# Designing a nanobody against the minor pilin ComGF

Target, the competence type IV pilus minor pilin ComGF of Staphylococcus simulans: PLFKSVKTVNKHMDDASLCHYEFFAQDISREIKHIPIDKINVSNRRITLQEDSKQTAYIFSNRKIYKNINSRGNITLIQDISDFKVTKIDDKYLKVEMTLIENEEKYYKVLYL

Starting nanobody (VHH): QVQLVETGGGSVQAGDSLTLSCAASERTSSDYSIGWYRQVPGKEREPVAALDLFTGFTNYADSVEGRFTISRDNAKNTMYLRMSSLKPEDTAVYYCAAGLLFGSPEDRDYWGQGTQVTVSS

Here is the predicted structure of the unmutated complex.
Amino acid sequence: PLFKSVKTVNKHMDDASLCHYEFFAQDISREIKHIPIDKINVSNRRITLQEDSKQTAYIFSNRKIYKNINSRGNITLIQDISDFKVTKIDDKYLKVEMTLIENEEKYYKVLYL
Amino acid sequence: QVQLVETGGGSVQAGDSLTLSCAASERTSSDYSIGWYRQVPGKEREPVAALDLFTGFTNYADSVEGRFTISRDNAKNTMYLRMSSLKPEDTAVYYCAAGLLFGSPEDRDYWGQGTQVTVSS
């Protein structure tokens, strides 16, 4: 008996790259959780969260996403990103679309926040 | 290519006020931040104030909080730094800068040439 099937499937990212994506997704999901949508400003190059005197920004530049708090320093959260698109849906939530590159392969990720 | 030009520098006495201007040659990207930095000879350029063009958020260095105000002209393309209660330690060359990444001088996309501010005791 054969216990293995032949699949024509998209390649899966390796564990390290997937882990970096999941940490990014978890980090932004945690930061945004209690922020009213009207305090979230978006473009295809950044997502900015405003809380009283604290501003947290996720910035897409140089094929990376940086995290910045109060315009002080930039910390790279994830790299090897070729595309980043952010849409605010019905003034209620965000749709974040990203293209990750690993070993010259493209992986498309969608995150709803 | 955006060009930034600072004006308004000069010599003043401690306690005086001075306003710096930064004119841009064309509209900058709406998701940029703009800001002021200063440099004392022999030291690294340091951030002074920043204004997020997209959100309106402002941020100031602890040493100038409450004394300096960054703003922009409603007609666009010009940013200001109003400096009140000036101290001798505010003496420096002041630069305006713009870019998508915030904070660190090495992350800014565009710089002005600088304008000297000298505060005498």
């Amino acid at each position: 008996p054969l216990f293995k099937s032949v699949k024509t499937v998209n390649k899966h990212m390796d564990d390290a790259s997937l882990c970096h994506y999941e940490f990014f997704a978890q980090d932004i999901s945690r930061e945004i959780k209690h922020i009213p949508i009207d305090k979230i400003n978006v473009s295809n190059r950044r997502i900015t969260l405003q809380e009283d005197s604290k501003q947290t920004a996720y910035i897409f530049s140089n094929r990376k996403i940086y995290k910045n708090i109060n315009s002080r320093g930039n910390i790279t959260l994830i790299q090897d990103i070729s595309d980043f698109k952010v849409t605010k849906i019905d003034d209620k939530y965000l749709k974040v679309e990203m293209t990750l590159i690993e070993n010259e392969e493209k992986y498309y990720k969608v995150l709803y926040l | 290519q955006v060009q930034l030009v600072e004006t308004g520098g000069g010599s003043v006495q401690a306690g005086d006020s001075l306003t710096l201007s930064c004119a841009a040659s064309e509209r900058t990207s709406s998701d940029y931040s703009i800001g002021w930095y200063r440099q004392v000879p022999g030291k690294e350029r340091e951030p002074v104030a920043a204004l997020d063009l997209f959100t309106g958020f402002t941020n100031y260095a602890d040493s100038v909080e409450g004394r300096f105000t960054i703003s922009r002209d409603n007609a666009k393309n010009t940013m200001y730094l109003r400096m009140s209660s000036l101290k001798p330690e505010d003496t420096a060359v002041y630069y305006c800068a713009a870019g998508l990444l915030f904070g660190s001088p090495e992350d800014r996309d565009y710089w002005g040439q600088g304008t000297q501010v000298t505060v005498s005791s």

The site covers several target strands and adjoining loops. At the start, the binder's CDR1 meets target Ser43 and Arg45, CDR2 lies across target Asn41, Arg46, Gln55 and Asn70, and CDR3 covers the area around target Ile59, Ser71 and Asn74. The framework reaches target Arg72. Numbering is sequential along each chain and follows no antibody scheme.

All structures and outcomes are computed rather than measured, with each effect drawn from a comparison of predicted interfaces. Every mutant is made from, and compared with, the best design so far, called the baseline.

## 1. Asp31→Glu

Computed binding stays about level, and the baseline stands. In CDR1, Glu keeps the hydrogen bond to target Ser43 and adds a backbone hydrogen bond with target Arg46, but the salt bridge to target Arg45 gives way to packing. These changes may cancel out.

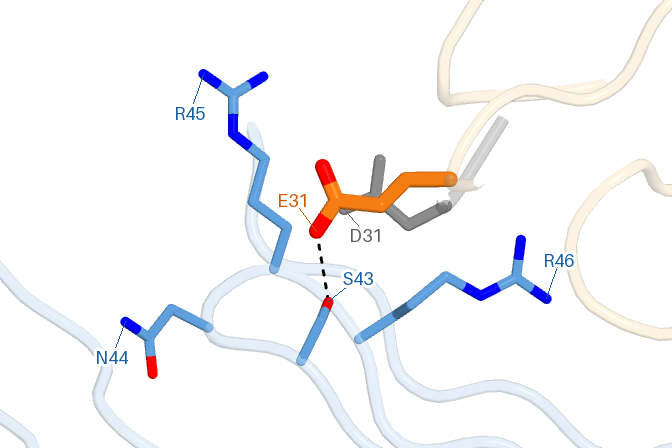
Asp31→Glu, with the old side chain in gray, the new one in orange and target Ser43, Asn44, Arg45 and Arg46 in blue. In every panel, a dashed line is a polar contact in that particular model; only those that persist from model to model count as bonds in the text.

## 2. Phe54→Trp

This mutant ranks higher and becomes the baseline. The larger CDR2 ring still rests against target Asn41, Val42 and Arg46 and now reaches target Ser43. Broader coverage of the strand probably outweighs the packing lost by binder Thr55 and Phe57.

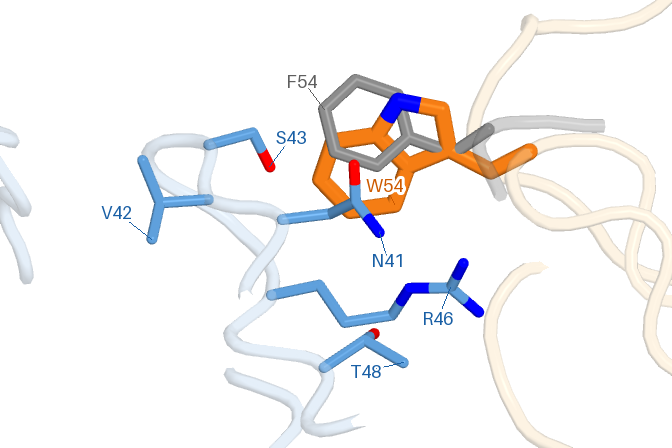
Phe54→Trp beside target Asn41, Val42, Ser43, Arg46 and Thr48.

## 3. Phe57→Glu

Computed binding goes down sharply, so Phe stays. Its ring in CDR2 lies against target Gln55 and Asn70, whereas the mutant cannot be placed reliably on the target. Trading a broad ring for a charge may be costly, but there are no new contacts to confirm this.

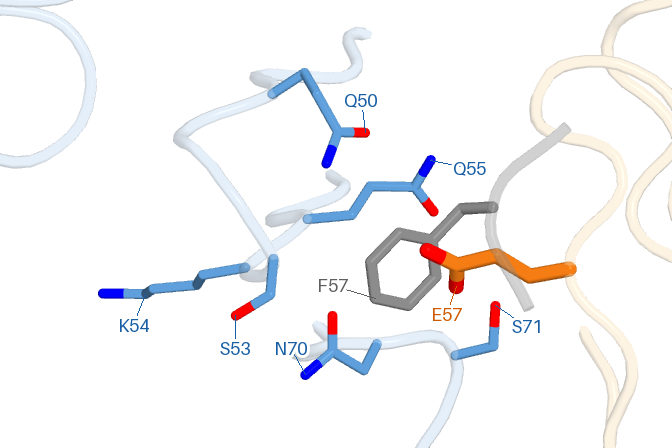
Phe57→Glu near target Gln50, Gln55 and Asn70.

## 4. Asp31→His

The calculation disfavors this edit, and it is dropped. His packs against target Ser43 and hydrogen-bonds to it, but gives up the salt bridge to target Arg45. Binder Ser29 and Leu100 also lose that arginine, suggesting that the acid helps hold it in place.

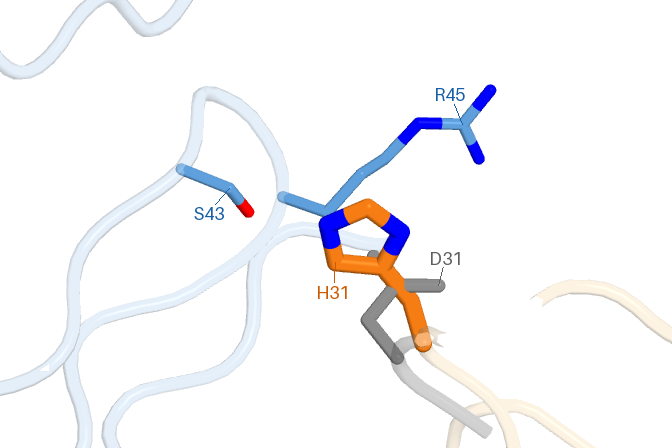
Asp31→His with target Ser43 and Arg45.

## 5. Ser29→Asp

The mutant ranks about the same, leaving the baseline unchanged. A CDR1 hydrogen bond to target Arg45 becomes a salt bridge, and binder Leu101 picks up target Ser61. The charges are complementary, yet the added contacts bring no clear predicted benefit here.

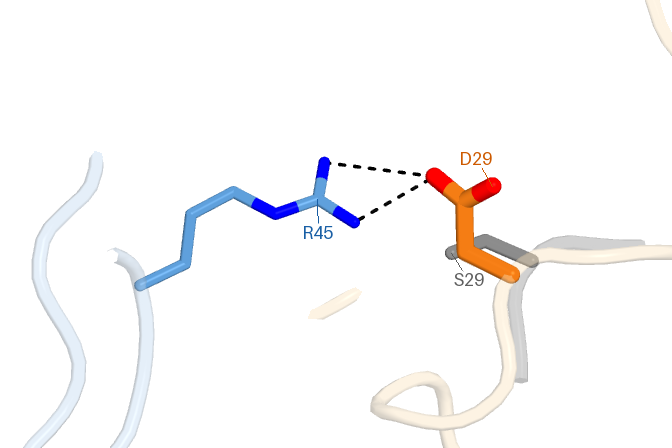
Ser29→Asp beside target Arg45.

## 6. Asp31→Glu

With Trp54 in the binder, this edit again leaves computed binding about level and is not kept. Glu now retains the salt bridge to target Arg45, adding a hydrogen bond to target Ser43 and a backbone one with target Arg46. The contacts do not explain the flat result.

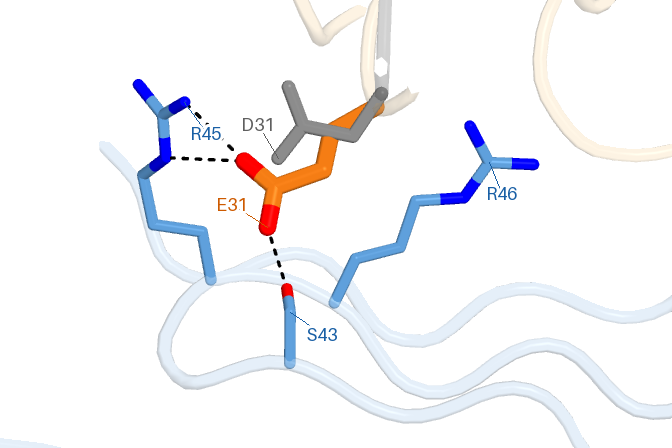
Asp31→Glu alongside target Ser43, Arg45 and Arg46.

## 7. Phe102→Pro

The edit gives a predicted gain and is carried forward. In CDR3, Phe lies against target Arg46, Ile59, Asn68 and Ser71. Pro keeps only the last of these, along with the backbone hydrogen bond to target Asn74. Since its packing shrinks, the benefit may come from proline's ring restraining the loop in a suitable shape.

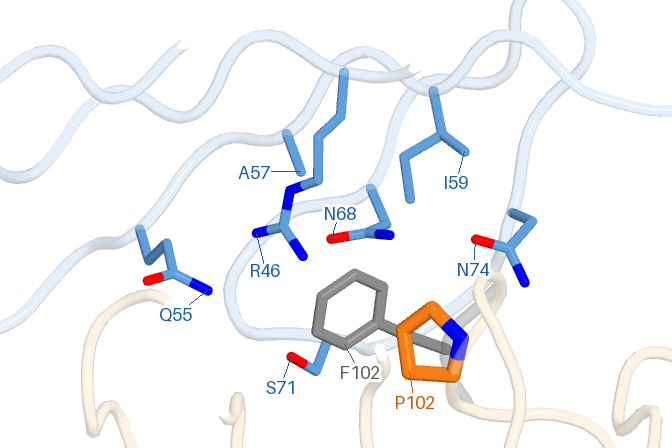
Phe102→Pro among target Arg46, Ile59, Asn68, Ser71 and Asn74.

## 8. Asp31→Thr

This mutant ranks far lower and is discarded. Asp forms a salt bridge with target Arg45 and contacts target Arg46, while Thr yields no dependable binding geometry. Loss of the negative charge is a likely cause, as with His.

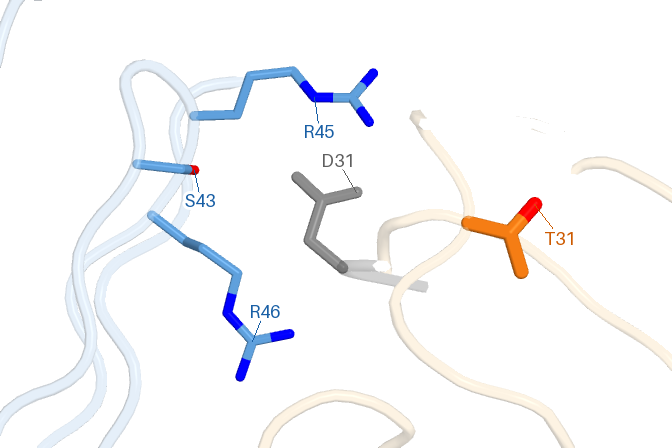
Asp31→Thr laid onto the earlier design's pose, with target Ser43, Arg45 and Arg46.

## 9. Phe57→Val

Val underperforms in silico, and the baseline keeps Phe. The smaller side chain only grazes target Gln50 and Gln55 and no longer reaches target Asn70. Binder Asp52 also loses its hydrogen bond to target Gln55. Hydrophobic character without the ring's reach appears insufficient.

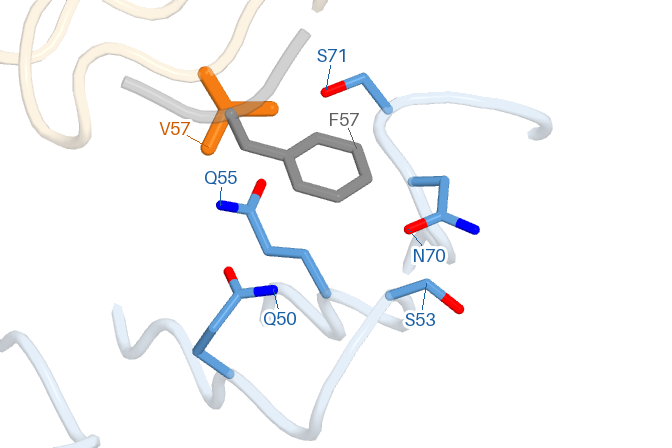
Phe57→Val with target Gln50, Ser53, Gln55 and Asn70.

## 10. Phe57→Arg

The result is a predicted loss, so the edit is set aside. Arg stays against target Gln55 and hydrogen-bonds to the backbone of target Ser53, but leaves target Asn70. A flat ring seems better suited to spanning the two amide-bearing residues than a flexible, charged chain.

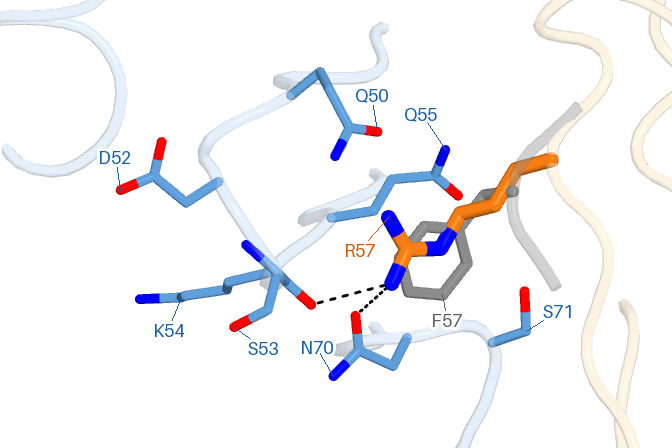
Phe57→Arg near target Ser53, Gln55 and Asn70.

## 11. Pro102→His

Computed binding goes down, and Pro remains. His keeps the backbone hydrogen bond to target Asn74, and both packs and hydrogen-bonds with target Asn68 and Ser71. Like Phe, it touches more of the target than Pro yet ranks lower, which suggests that loop shape matters more here.

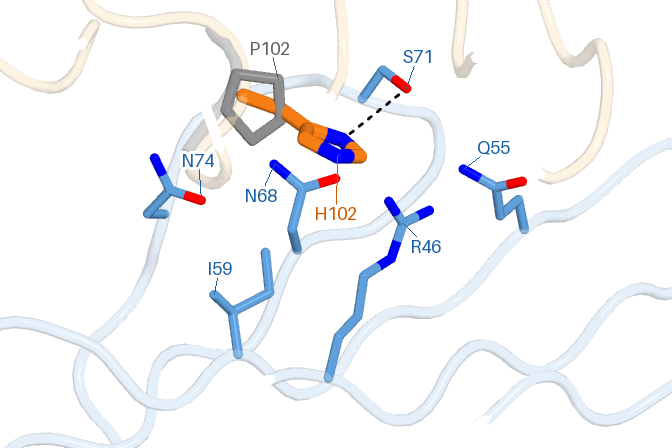
Pro102→His beside target Asn68, Ser71 and Asn74.

## 12. Gly103→Asn

This edit is strongly disfavored by the calculation and is not adopted. Gly in CDR3 only brushes target Ser71. Asn hydrogen-bonds to that residue's backbone, but binder Asp107 switches from target Asn74 to Asn62, and binder Asp52 loses its bond to target Gln55. A side chain here may distort the loop.

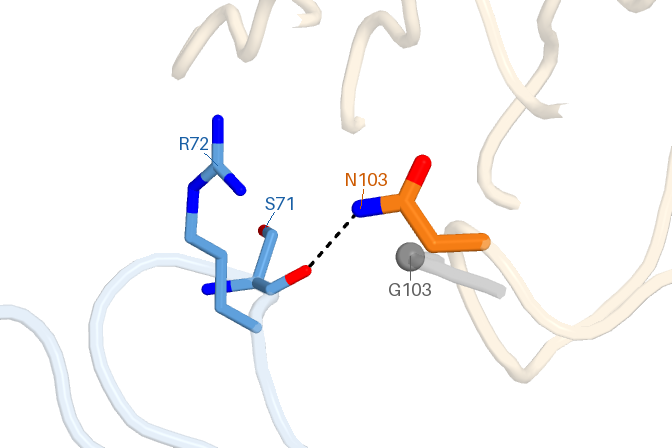
Gly103→Asn with target Ser71 and Arg72.

## 13. Asp31→Glu

On the baseline carrying Trp54 and Pro102, Glu outperforms Asp in silico and is kept. It preserves the salt bridge to target Arg45 and the backbone bond with target Arg46 while adding a hydrogen bond to target Ser43. Binder Trp54 also regains target Ser43 and Arg46, contacts lost when Pro102 arrived. That recovery may be why a previously neutral edit now helps.

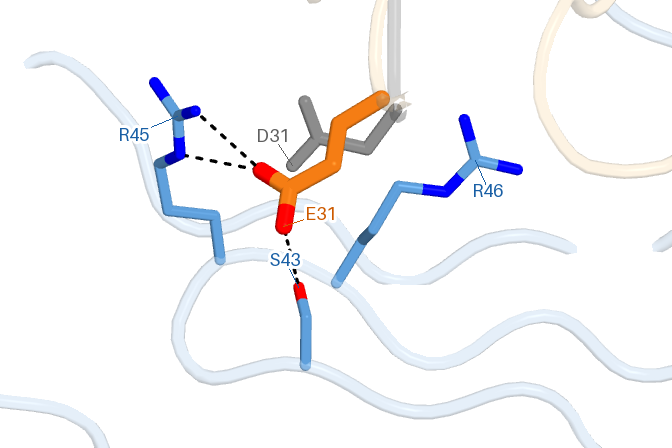
Asp31→Glu next to target Ser43, Arg45 and Arg46.

## 14. Gly103→Asn

The edit again brings a large predicted loss, so Gly stays. Asn bonds to the backbone of target Ser71 as before, while binder Glu31 loses its salt bridge and binder Leu100 leaves target Ile59. Both Asn mutants break the bond from binder Asp107 to target Asn74, consistent with a disturbed CDR3.

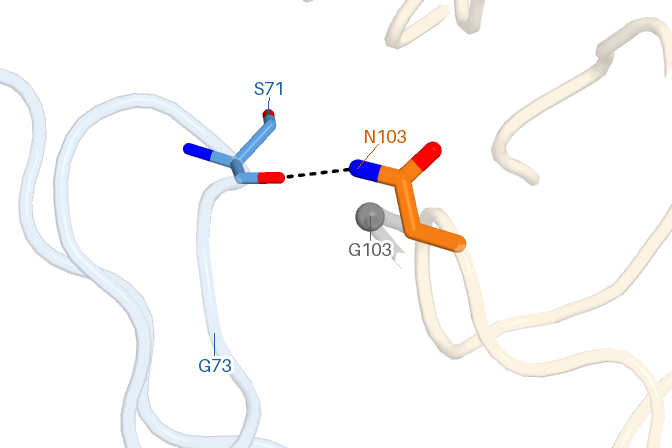
Gly103→Asn near target Ser71 and Gly73.

## 15. Asn59→Asp

The calculation has no clear preference, and the baseline retains Asn. This CDR2 position exchanges a hydrogen bond to the backbone of target Asn70 for a salt bridge with target Arg72. That arginine already pairs with binder Asp62, so a second acid may add little.

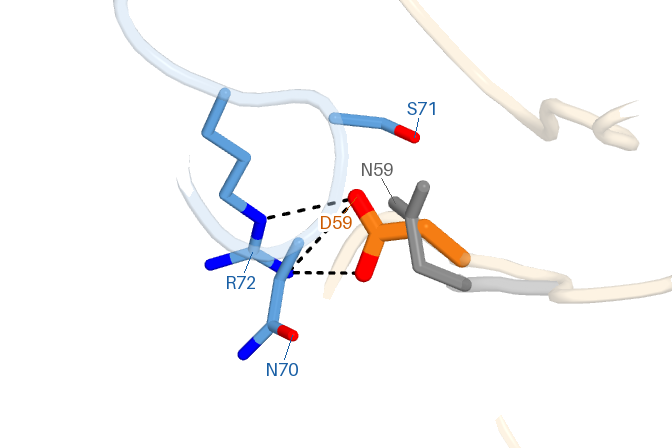
Asn59→Asp beside target Asn70, Ser71 and Arg72.

## 16. Thr55→Ser

The mutant ranks far below the baseline and is dropped. Ser preserves the CDR2 hydrogen bond to target Gln55 but loses the packing against target Thr48 and Gln55. Binder Leu100 also loses target Ile59. Threonine's methyl group appears to provide a fit that the hydroxyl alone cannot.

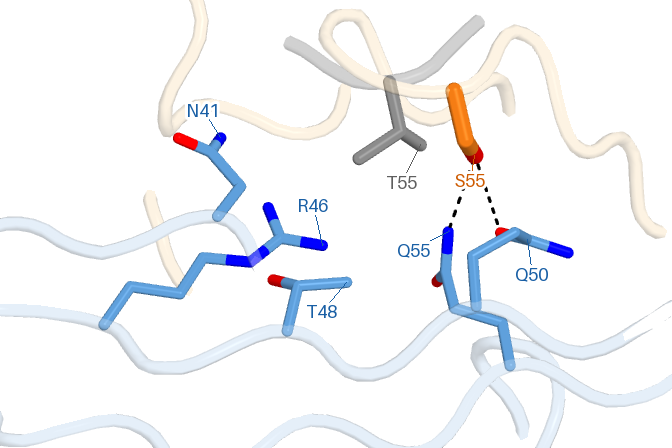
Thr55→Ser with target Asn41, Thr48 and Gln55.

## 17. Thr55→Gly

Computed binding falls steeply, and Thr is retained. With neither methyl nor hydroxyl, Gly makes no lasting contact with the target, and neighboring binder Trp54 loses target Val42, Ser43 and Arg46. Thr probably helps seat this part of CDR2.

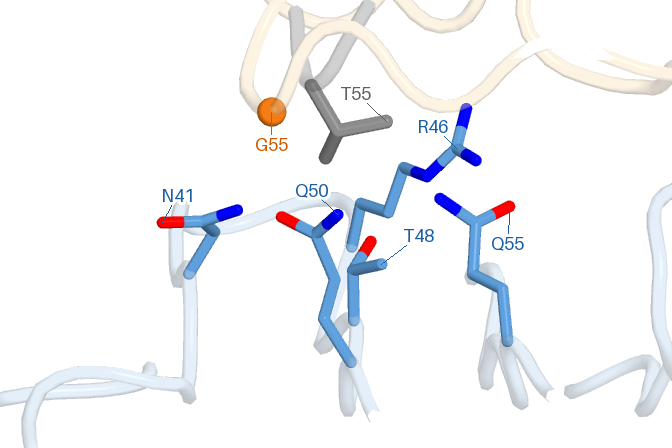
Thr55→Gly near target Arg46, Thr48 and Gln55.

## 18. Ser29→Asp

This time the calculation favors Asp, which joins the baseline. As in mutant 5, a hydrogen bond to target Arg45 becomes a salt bridge. The binder has since acquired Pro102 and Glu31, which may position the charge pair better, though the contacts do not explain the different outcome.

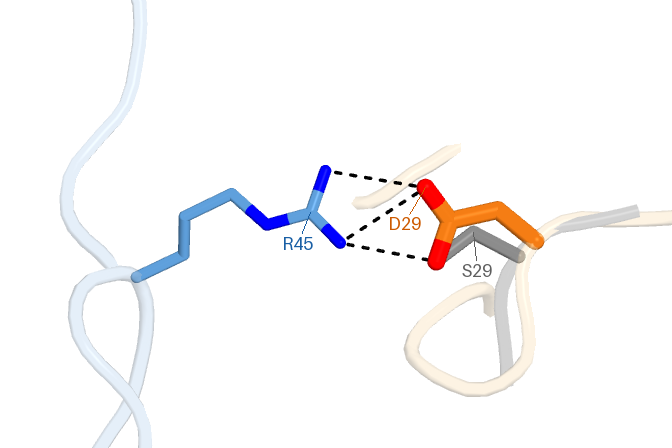
Ser29→Asp with target Arg45.

## 19. Glu31→Lys

Lys underperforms by a wide margin in silico, and Glu stays. Glu engages target Ser43, Arg45 and Arg46, whereas the mutant has no trustworthy modelled complex. A positive charge beside two arginines is probably repelled, on top of losing the salt bridge.

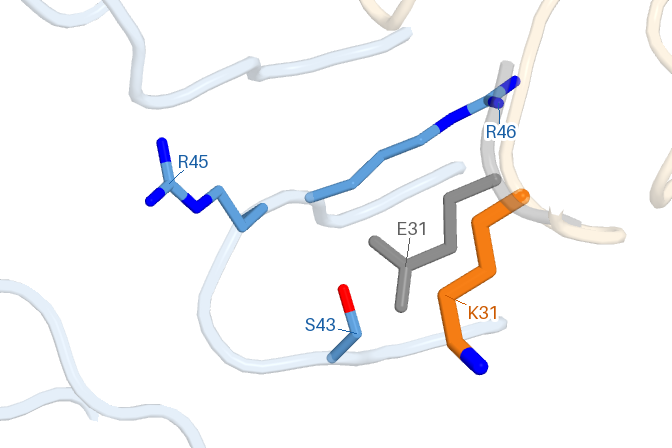
Glu31→Lys beside target Ser43, Arg45 and Arg46.

## The best design and what the target wants

The best design carries Ser29→Asp + Asp31→Glu + Phe54→Trp + Phe102→Pro. It ranks far higher than the start, and its interface is predicted with confidence.

Final sequence: QVQLVETGGGSVQAGDSLTLSCAASERTDSEYSIGWYRQVPGKEREPVAALDLWTGFTNYADSVEGRFTISRDNAKNTMYLRMSSLKPEDTAVYYCAAGLLPGSPEDRDYWGQGTQVTVSS

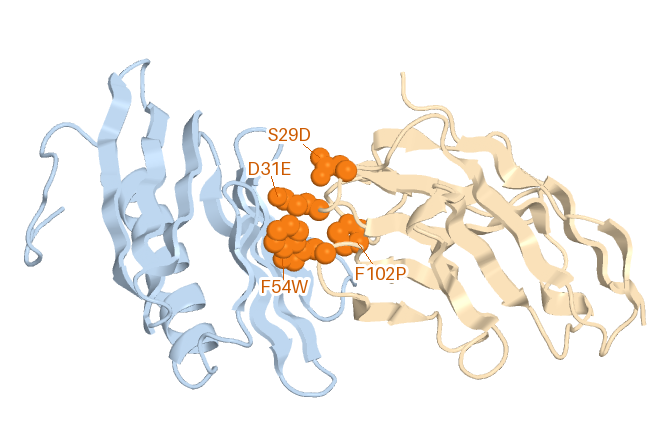
The final complex, with the target in pale blue, the binder in pale orange and side chains that differ from the start as orange spheres.

The predictions favor acids facing the target's arginines. Binder Asp29 and Glu31 pair with target Arg45, and the unedited binder Asp52 and Asp62 pair with target Arg46 and Arg72, respectively. Both CDR1 edits are neutral at first and favored only on a later baseline, so a neutral edit can be worth retesting.

In CDR2, the calculation prefers a large aromatic at 54, Thr at 55 for both packing and hydrogen bonding, and Phe at 57 to span target Gln55 and Asn70. In CDR3 it prefers Pro102 and Gly103, probably for loop shape. Around them, binder Leu100 and Leu101 cover target Ile59, and binder Asp107 bonds to target Asn74, though no mutant tests these residues.

The predictions argue against removing or reversing the charge at binder position 31, shrinking Thr55, replacing the Phe57 ring with a small or charged side chain, and putting Asn at 103. Extra hydrogen bonds alone are a poor guide, since the new ones at 57, 102 and 103 all accompany lower computed binding.